# A Nanobody Interface on Bacterial Plastocyanin

Target, plastocyanin from Bacteria: MRTMAFGPKRLEIAAGTTVTWTNNDPLVHTVTADDGSWDSGAIEPGKRWSHTFTQPGEYAFHCTPHPFMKAVVVVR

Starting nanobody, numbered sequentially like the target: QVQLQESGGGLVQPGGSLRLSCAASGDGFSRYDVGWYRQAPGHQRELVAVKDSDGRTGYTESVKGRFTISRDNARKMVYLQMNSLKPEDTAVYYCNAERLDYDRDTITINSYWGQGTQVTVSS

In silico complex, binder last:
């Protein structure tokens, strides 16, 4: 099996990019930065939430009620 | 899209064991993080165990050392071995598969649930 270097866990964007989360879960979701810098609040099934990243850095986030550490937004 | 079907629930005495199975159908099973959740009457659904697509595992504190999650990507199966069962483990257990899909600046949360299987631990 070919090893994928980064897999789908990282999204690399330029500063100033707006990222949109779309909830395709039949349950309510939130997306919450691990460092507390942003939090979507409730994203109902079929709804979306957006956040604009202005500062370079790595922003790990988690999803509630699915508390897997899944991904990071990397702002360059 | 993934469909999940749990099995293996039932009635068991305290101290007993049970093995839950979850059969997945659909494409890309190996790319999903999988897990088991449970919901007792009057409580919110809670995480029990998770096994991500990279093979890392996590457990809620109350089941550590007693429960073991495993997966078989070739057969598209998820398992939960439950040992030393306690009355507090009584709940409907749900299999879950979740993946974040990336398209440019859009992240889609794709999460799928089974219908649940009842586990009852009582004397």
């Amino acid at each position: 099996m070919r090893t994928m270097a980064f897999g789908p866990k990282r999204l690399e964007i330029a500063a100033g990019t707006t990222v949109t989360w779309t909830n395709n879960d039949p349950l309510v979701h939130t997306v919450t930065a691990d460092d507390g810098s942003w939090d979507s609040g409730a994203i109902e099934p079929g709804k979306r939430w957006s956040h604009t990243f202005t500062q370079p850095g790595e922003y790990a986030f988690h999803c509630t009620p699915h508390p897997f550490m899944k991904a990071v937004v990397v702002v360059r | 899209q993934v469909q999940l079907q749990e099995s293996g629930g039932g009635l068991v005495q305290p101290g007993g064991s049970l093995r839950l199975s979850c059969a997945a159908s659909g494409d890309g099973f190996s790319r999903y993080d999988v897990g088991w959740y449970r919901q007792a009457p009057g409580h919110q659904r809670e995480l029990v165990a998770v096994k991500d697509s990279d093979g890392r595992t996590g457990y809620t504190e109350s089941v550590k050392g007693r429960f073991t999650i495993s997966r078989d990507n070739a057969r598209k199966m998820v398992y939960l071995q439950m040992n030393s069962l306690k009355p507090e483990d009584t709940a409907v257990y749900y299999c879950n598969a979740e993946r974040l899909d990336y398209d440019r600046d859009t992240i889609t949360i794709n999460s799928y649930w089974g219908q649940g299987t009842q586990v009852t631990v009582s004397s």

Every structure, contact and ranking described here was computed by a prediction model; none was measured in a laboratory.

## CDR1 and the CDR3 loop

The first variant paired Arg31 to Leu in CDR1 with Glu98 to Lys in CDR3. Arg31 had no steady contact with the target, while Glu98 hydrogen-bonded to the target's His66 and lay against it. The modelled interface improved, and both swaps were carried forward. Lys98 now formed a salt bridge with the target's Asp25 and rested on His29, while Leu31 still touched nothing steadily. The binder also shifted, trading some framework contacts. Opposite charges at Lys98 and Asp25 probably helped.

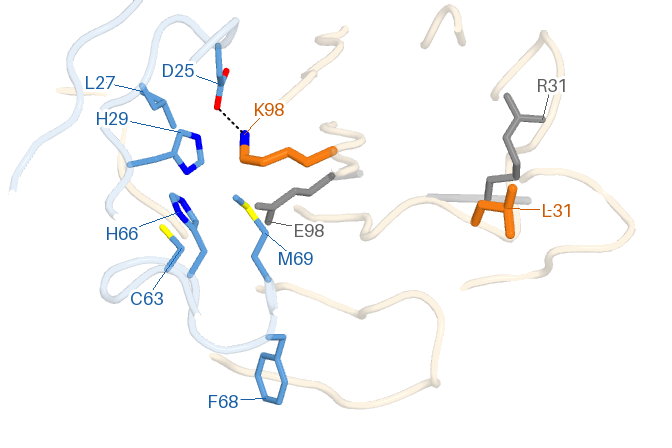
Glu98 to Lys and Arg31 to Leu, with the old side chains in gray, the new ones in orange and target residues including Asp25, His29 and His66 in blue. Here and below, any dashes link polar atoms that lie close in one sampled model; the description keeps to bonds found in a majority of the models.

The next variant changed two CDR3 residues, Leu100 to Thr and Tyr102 to Phe. Leu100 had sat against the target's Phe61, and Tyr102 against Lys9, Arg10 and Leu11. By the score, this variant was far inferior to the incumbent, which stayed in place. Phe102 kept all three of its predecessor's contacts, but Thr100 made only marginal contact with Lys9. The likelier culprit is therefore the smaller, more polar threonine, which gave up the greasy contact with Phe61.

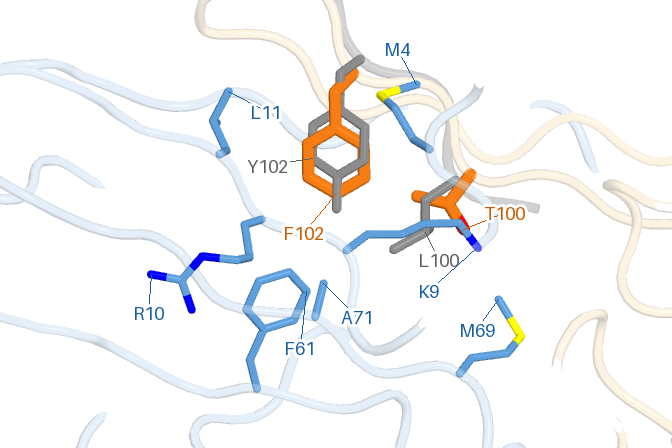
Tyr102 to Phe and Leu100 to Thr, near target residues Lys9, Arg10, Leu11 and Phe61.

Four CDR3 swaps came together next: Tyr102 to Leu, Arg104 to Leu, Thr106 to Glu and Asn110 to Asp. Tyr102 covered Lys9, Arg10 and Leu11, and Asn110 hydrogen-bonded to the target's Asn24. Arg104 only grazed Leu11, and Thr106 only brushed Thr20 and Thr22. The modelled interface deteriorated severely, and the incumbent was kept. The model could not place this variant reliably, so there are no new contacts to read and no single swap to blame.

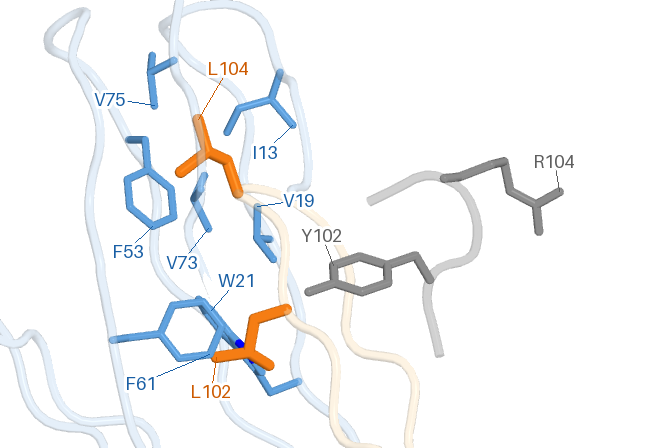
Tyr102 to Leu and Arg104 to Leu, with the variant laid onto the earlier design's pose near target residues Val19, Trp21 and Phe61.

## CDR2 and the two ends of CDR3

This variant combined Asp52 to Glu and Arg56 to Tyr in CDR2 with Asp105 to Leu and Thr106 to Leu in CDR3. Asp52 skimmed the target's Phe68, and Arg56 sat near Lys70, which carries the same charge. Asp105 touched Thr17 and shared a backbone-to-backbone hydrogen bond with Thr20; Thr106 had only slight contact with Thr20 and Thr22. By the score, the variant was level with the incumbent, which remained. Glu52 and Tyr56 both lay on Phe68, and Leu106 on Thr20. Leu105 kept its predecessor's contacts, as a backbone bond need not depend on the side chain. Why the added contacts brought no gain is unclear.

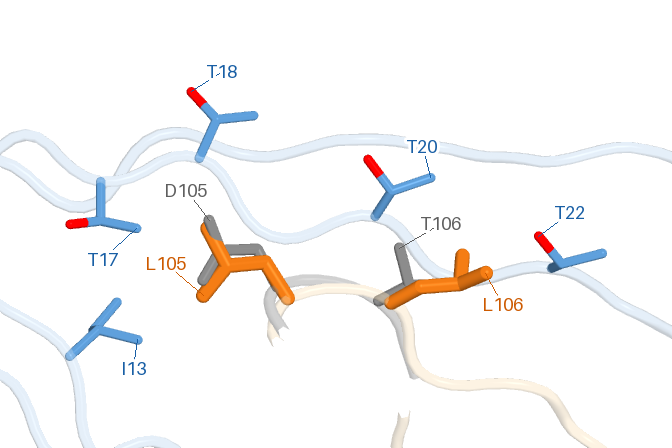
Asp105 to Leu and Thr106 to Leu, beside target residues Thr17, Thr20 and Thr22.

Next came Lys98 to Tyr and Asn110 to Thr, both in CDR3. Lys98 held the salt bridge with Asp25 and rested on His29; Asn110 hydrogen-bonded to Asn24. The variant was inferior to the incumbent by the score, so neither swap was kept. Tyr98 moved onto the target's Met69, and Thr110 was left with a glancing contact at Asn24. Tyrosine has no charge to offer Asp25, which may explain part of the loss.

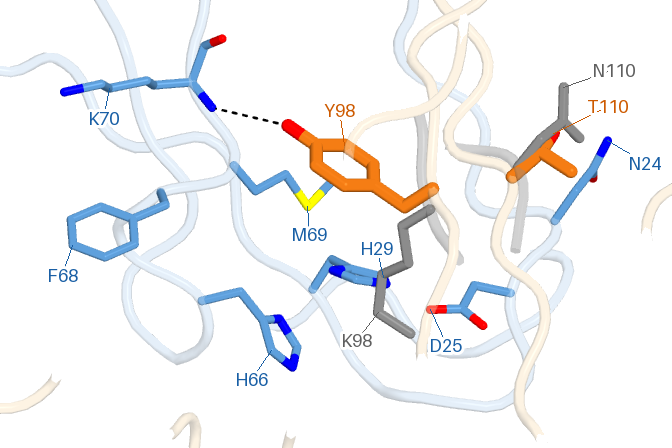
Lys98 to Tyr and Asn110 to Thr, near target residues Asn24, Asp25, His29 and Met69.

Lys98 changed again, this time to Ser, together with Ile109 to Tyr. Besides the lysine's contacts with Asp25 and His29, this put at stake Ile109's place against His29 and Met69; its backbone also paired with those of Thr22 and Asn24. The modelled interface deteriorated, and the incumbent stood. Tyr109 kept the backbone pairing, added contact with Trp21 and hydrogen-bonded to the backbone of Thr30. Ser98, however, reached nothing steadily, and the shifted pose lost Ser111's contact with Asp25. Short, uncharged serine probably could not replace the lysine.

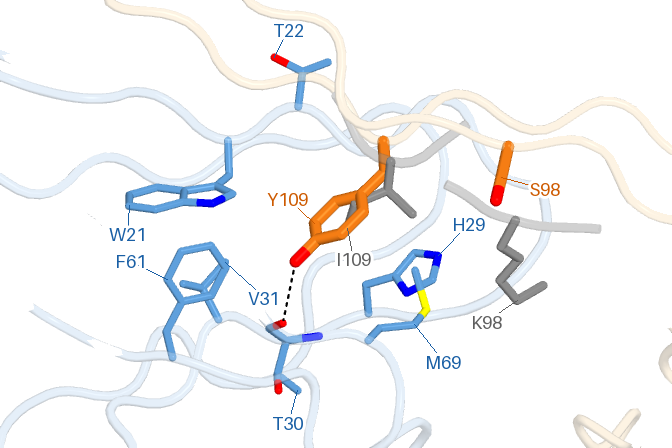
Ile109 to Tyr and Lys98 to Ser, around target residues Trp21, His29, Thr30 and Met69.

The following variant held four swaps: Gly58 to Lys in CDR2, and Arg99 to Ile, Arg104 to Gly and Ser111 to Ala in CDR3. Gly58 grazed Phe68, Arg99 lay near the like-charged Lys9, and Arg104 made slight contact with Leu11. Ser111 hydrogen-bonded to Asp25 and rested on it. This variant was superior by the score, and all four swaps entered the incumbent. Lys58 now lay on Phe68, Ile99 brushed Phe6, and Ala111 still touched Asp25 without the hydrogen bond. Removing a positive charge from beside Lys9 may have helped, but the four effects cannot be separated.

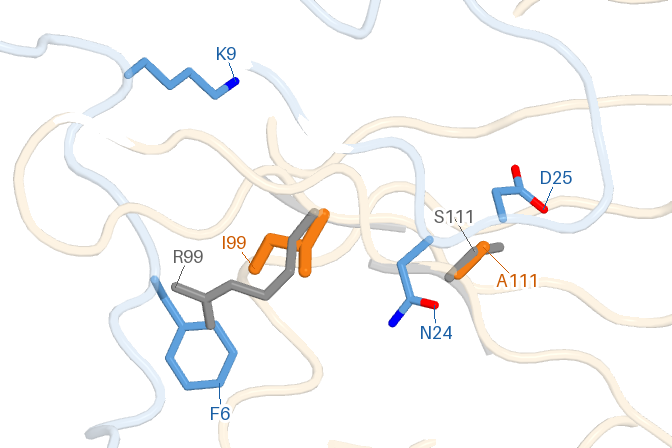
Ser111 to Ala and Arg99 to Ile, near target residues Phe6, Lys9, Asn24 and Asp25.

## The Phe68 patch and the CDR3 strand

Asp33 to Asn in CDR1 was tried with Asp52 to Thr in CDR2. Asp33 only grazed Phe68 and Met69, whereas Asp52 lay on Phe68. The modelled interface was essentially unchanged, and the incumbent was retained. Asn33's side chain gained a hydrogen bond to the backbone of Phe68, and Thr52 kept its predecessor's contact. The new bond alone evidently did not guarantee a better ranking.

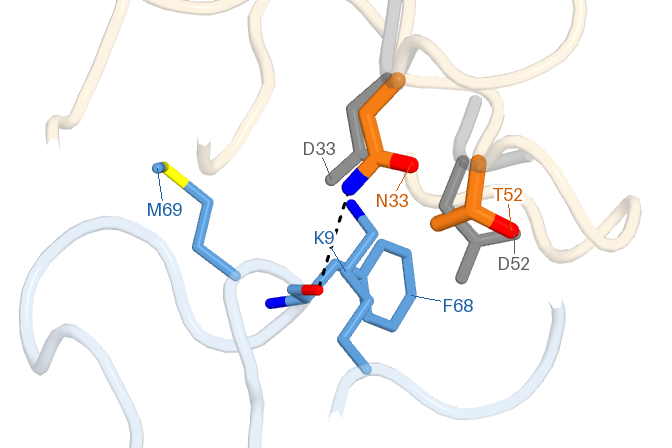
Asp33 to Asn and Asp52 to Thr, near target residues Lys9, Phe68 and Met69.

Four swaps followed: Arg56 to Ser in CDR2, and Tyr102 to Phe, Thr106 to Ser and Thr108 to Ser in CDR3. Arg56 touched Phe68 but sat near Lys70; Tyr102 covered Lys9 and Leu11. Thr106 had slight contact with Thr20 and Thr22, while Thr108 lay on Thr22 and Asn24. The modelled interface improved, and all four swaps were carried forward. Ser56 kept Phe68, Phe102 touched Lys9, Arg10 and Leu11, and the two new serines made only light contact. Losing the like charge near Lys70 may have contributed, although Tyr56 had earlier removed it without a gain in a different combination.

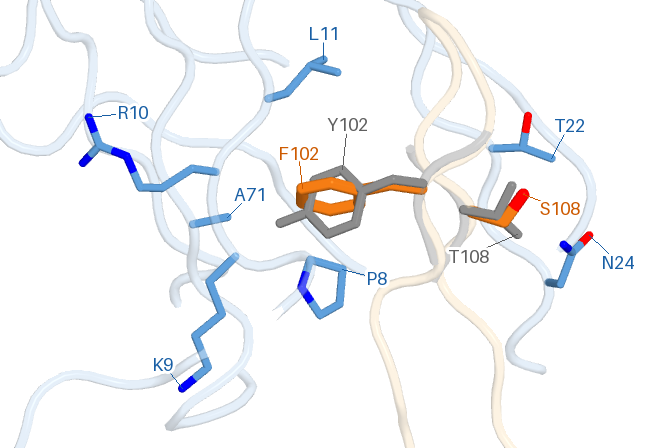
Tyr102 to Phe and Thr108 to Ser, beside target residues Lys9, Arg10, Leu11, Thr22 and Asn24.

Larger side chains arrived at four positions: Asp52 to Trp and Thr57 to Trp in CDR2, Ser108 to His and Ile109 to Trp in CDR3. Asp52 lay on Phe68, which Thr57 merely grazed. Ser108 skimmed Thr22 and Asn24, and Ile109 rested on Asn23 and His29 while its backbone paired with Thr22 and Asn24. By the score, the variant was far inferior, and the incumbent held. Trp109 and His108 gained contacts and Trp52 kept Phe68, yet Trp57 found no steady partner, and Val50 and Lys58 came away from Phe68. The bulk added to CDR2 may have disturbed those neighbors.

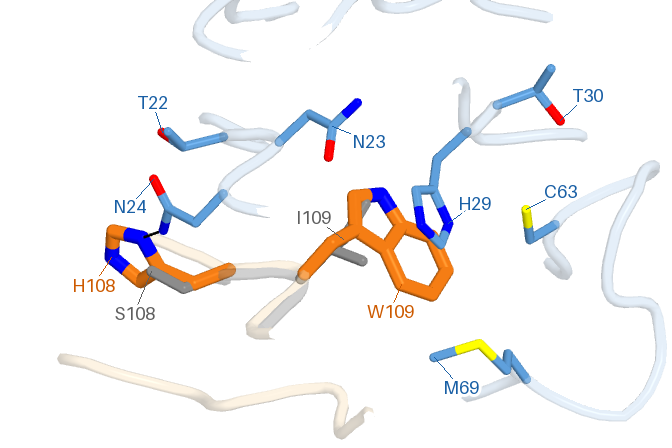
Ile109 to Trp and Ser108 to His, near target residues Thr22, Asn23, Asn24, His29 and Met69.

Another four-part variant stayed within CDR3: Ile99 to Leu, Phe102 to Tyr, Asp105 to Trp and Ser108 to Gly. Ile99 grazed Met69, and Phe102 covered Lys9, Arg10 and Leu11. Asp105 touched Thr17 and paired through its backbone with Thr20; Ser108 lightly met Thr22 and Asn24. The modelled interface deteriorated severely, leaving the incumbent in place. No trustworthy placement emerged, so the contacts cannot say which swap did the damage.

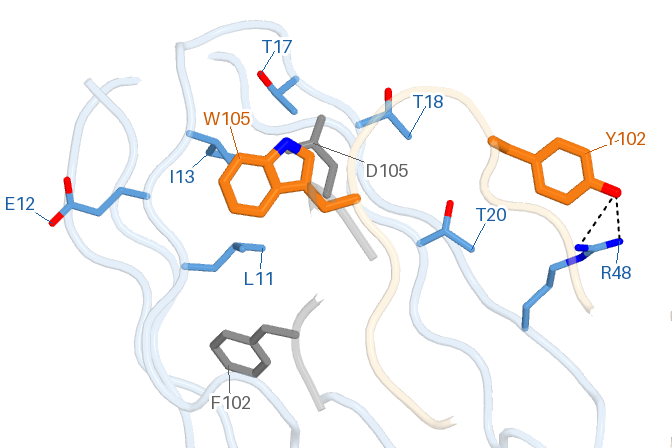
Asp105 to Trp and Phe102 to Tyr, around target residues Leu11, Thr17 and Thr20.

Asp33 to Asn returned, now with Asp52 to Ser. Asp33 made slight contact with Pro67, Phe68 and Met69, and Asp52 lay on Phe68. This variant was superior to the incumbent by the score, and both swaps were carried forward. Asn33 hydrogen-bonded to the backbone of Phe68 and rested against its ring, while Ser52 kept touching Phe68. Asn33's new contacts plausibly helped, but its earlier pairing with Thr52 had brought no gain, so the credit remains shared.

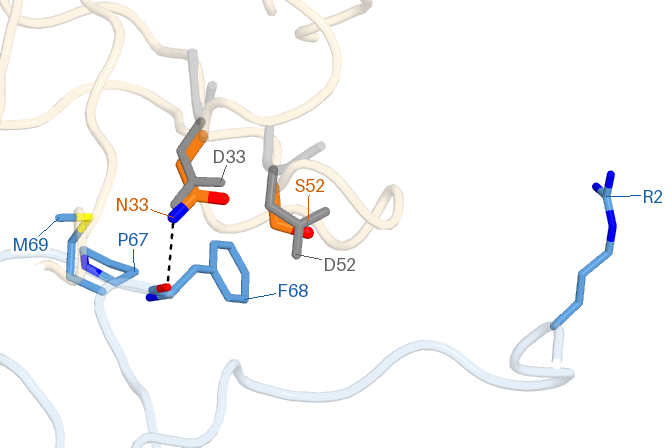
Asp33 to Asn and Asp52 to Ser, near target residues Pro67, Phe68 and Met69.

## The Asn24 side and the CDR1 contact

Phe102 to Tyr was next paired with Asn110 to Arg. Phe102 covered Lys9, Arg10, Leu11 and Ala71, and Asn110 hydrogen-bonded to Asn24. The modelled interface deteriorated, and the incumbent was kept. Tyr102 retained only Lys9, and Arg110 lost the bond to Asn24 and ended up near the target's Arg2. Bringing two positive charges together there was probably unfavorable, even though the binder's Asp101 gained a salt bridge with Arg2.

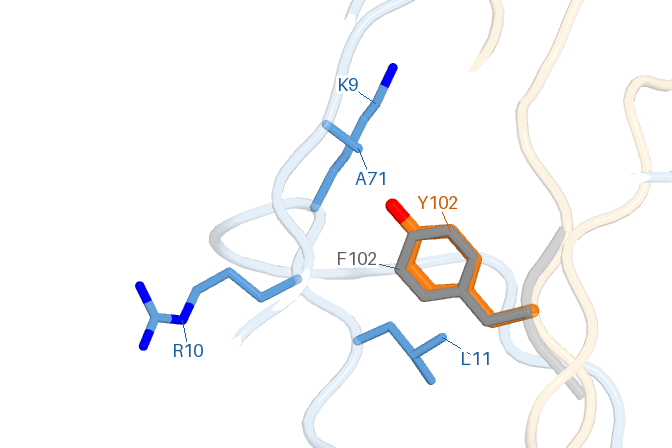
Phe102 to Tyr, near target residues Lys9, Arg10, Leu11 and Ala71.

A four-part variant joined Asn33 to Ser in CDR1 with Gly104 to Thr, Ile109 to Leu and Ala111 to Pro in CDR3. Asn33 held the backbone of Phe68, and Gly104 grazed Leu11. Ile109 rested on Asn23 and His29, with its backbone paired to Thr22 and Asn24, and Ala111 lay on Asp25. The variant was far inferior by the score and was dropped. Leu109 kept the backbone pairing and Pro111 still touched Asp25, but Ser33 only brushed Met69. The pose also shifted, and Leu47 and Val50 left Pro67. Serine, shorter than asparagine, may have been unable to reach Phe68's backbone.

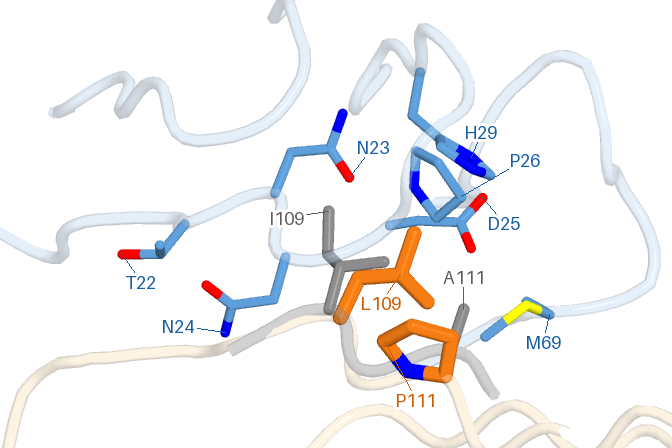
Ile109 to Leu and Ala111 to Pro, around target residues Asn23, Asn24, Asp25, His29 and Met69.

Asn33 to Asp, Lys58 to Ser, Leu100 to Phe and Asp101 to Glu were then combined. Asn33 bonded to Phe68's backbone, and Lys58 lay on Pro67 and Phe68. Leu100 sat against Phe61, Met69 and Lys70, with its backbone bonded to Lys9; Asp101 touched nothing steadily. The modelled interface deteriorated severely, and the incumbent stood. Asp33 still lay on Phe68 but lost the hydrogen bond, and Ser58 barely reached Phe68. Phe100 added Ala71 but lost the bond to Lys9, while Glu101 remained idle. The shorter side chain at 58 probably cost some cover over Pro67.

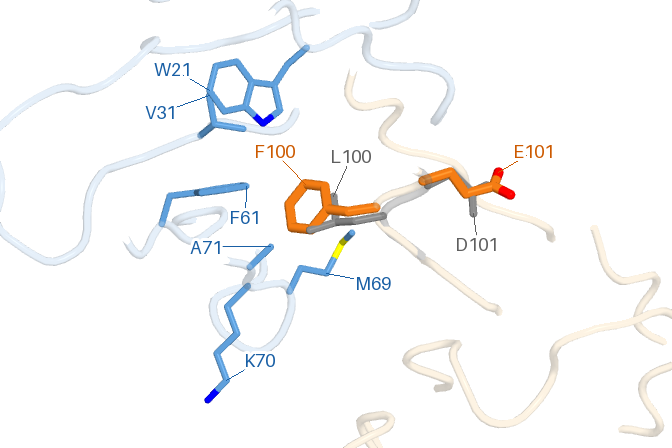
Leu100 to Phe and Asp101 to Glu, near target residues Phe61, Met69, Lys70 and Ala71.

## The outer CDR3 positions and the core beneath

Ile99 to Thr and Ser108 to Ala involved two lightly engaged residues. Ile99 skimmed Met69, and Ser108 did the same to Thr22 and Asn24. By the score, the variant was on a par with the incumbent, which was retained. Thr99 and Ala108 made similarly faint contacts, so neither side chain appears to carry much of the interface.

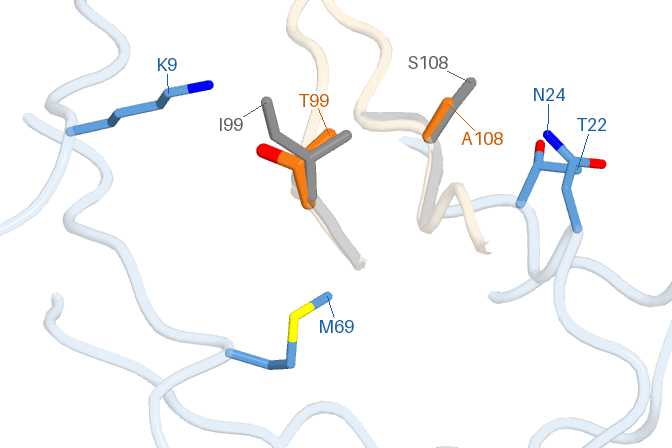
Ser108 to Ala and Ile99 to Thr, near target residues Lys9, Thr22, Asn24 and Met69.

The next variant carried Lys98 to Glu, Ile99 to Tyr, Gly104 to Arg and Ser108 to Thr. Lys98 had its salt bridge with Asp25 and lay on His66 and Met69, while the other three residues made only slight contact. The modelled interface deteriorated severely, and none of the swaps was kept. Glu98 still touched Met69 but now sat near the like-charged Asp25, a probable source of repulsion. Tyr99, Arg104 and Thr108 remained marginal.

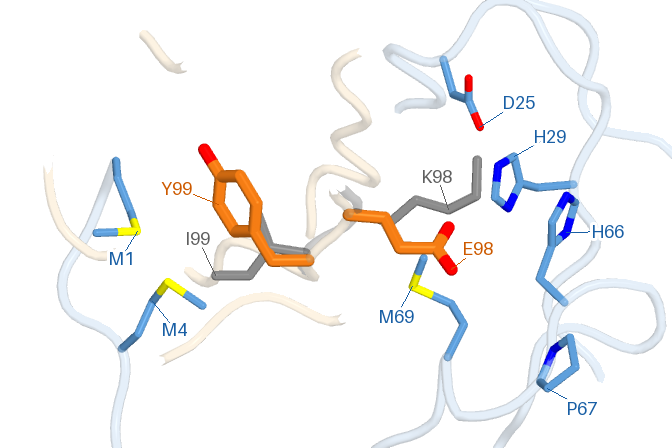
Lys98 to Glu and Ile99 to Tyr, around target residues Asp25, His66 and Met69.

Asn33 to Pro was paired with Ile109 to Leu. Asn33 held Phe68 through its hydrogen bond and direct contact; Ile109 rested on Asn23 and His29 and paired through its backbone with Thr22 and Asn24. This variant was far inferior to the incumbent by the score. Pro33 still lay on Phe68, but its side chain has no group able to hydrogen-bond, a likely part of the loss. Leu109 kept the backbone pairing and touched more residues than isoleucine had, so its contacts do not explain the drop.

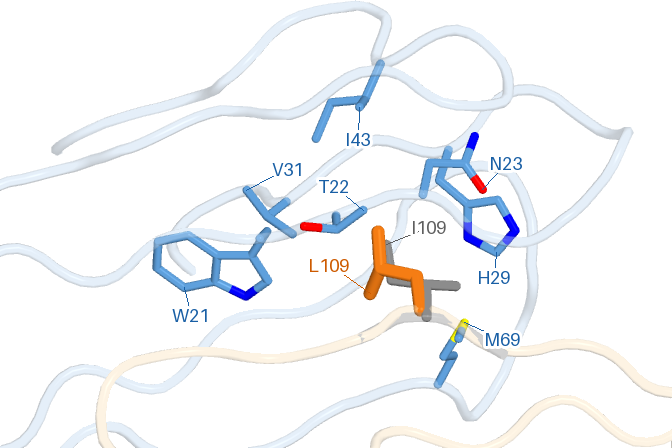
Ile109 to Leu, around target residues Thr22, Asn23, His29, Val31 and Met69.

Ser56 to Met in CDR2 and Phe102 to Leu in CDR3 were tested together. Ser56 lay on Phe68, and Phe102 covered Lys9, Arg10, Leu11 and Ala71. The modelled interface was practically unchanged, and the incumbent was retained. Met56 kept Phe68, and Leu102 kept all but Ala71. Leucine is also greasy, which may be why it served nearly as well as phenylalanine.

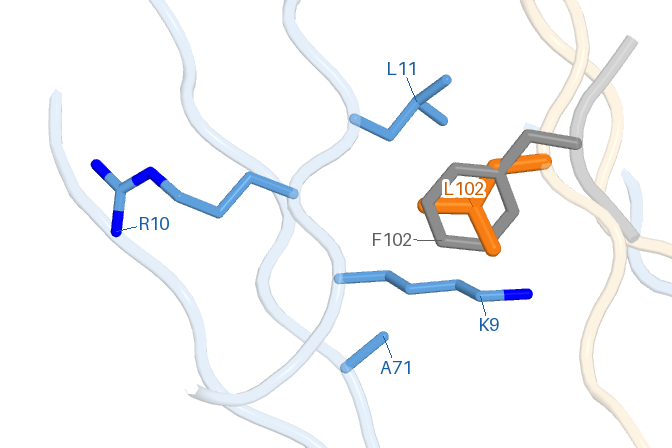
Phe102 to Leu, near target residues Lys9, Arg10, Leu11 and Ala71.

The best design overall was therefore the variant that introduced Asn33 and Ser52 on top of the earlier accepted swaps. By the score it was far superior to the starting nanobody, and its predicted interface was confident.

Final design: QVQLQESGGGLVQPGGSLRLSCAASGDGFSLYNVGWYRQAPGHQRELVAVKSSDGSTKYTESVKGRFTISRDNARKMVYLQMNSLKPEDTAVYYCNAKILDFDGDSISINAYWGQGTQVTVSS

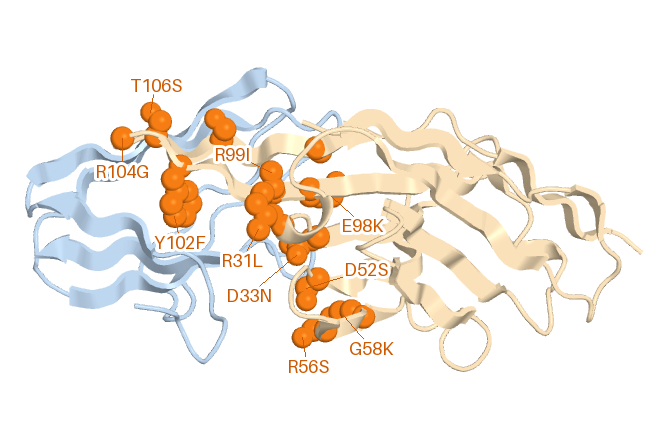
The whole final complex, with the target in pale blue, the binder in pale orange and the side chains that differ from the start as orange spheres.

## What this target wants from a binder

The predictions favor a positive charge at binder position 98, facing the target's Asp25. Lysine was in every accepted design after the first swap, and variants with tyrosine, serine or glutamate there all ranked lower, though always alongside other changes.

The middle of CDR3 needs greasy side chains. Leu100 sits against Phe61, and Ile107, never varied, fills the space among Leu11, Val19, Trp21 and Phe61. Position 102 should also be nonpolar: phenylalanine was accepted, and leucine matched it in one pairing. At 109, isoleucine is the safest choice, since tyrosine, tryptophan and leucine all appeared in lower-ranked variants, even where they gained contacts. The backbone pairing of this strand with Thr20, Thr22 and Asn24 is worth preserving.

Asparagine suits position 110, where it bonds to Asn24, and position 33, where it holds the backbone of Phe68. The case for Asn33 is less certain, because its benefit appeared with Ser52 but not with Thr52, and in different backgrounds.

CDR2 should lie over Pro67 and Phe68. Small residues at 52 and 56 and lysine at 58 belong to the best design, but position 56 also tolerated methionine, so size there looks flexible. Positions 99 and 108 seem forgiving of small changes.

The predictions advise against negative charge beside Asp25, extra positive charge near Arg2 and, more tentatively, near Lys9 or Lys70. They also caution against bulky aromatics added to CDR2 and against several simultaneous changes in CDR3, which twice left the model without a dependable pose.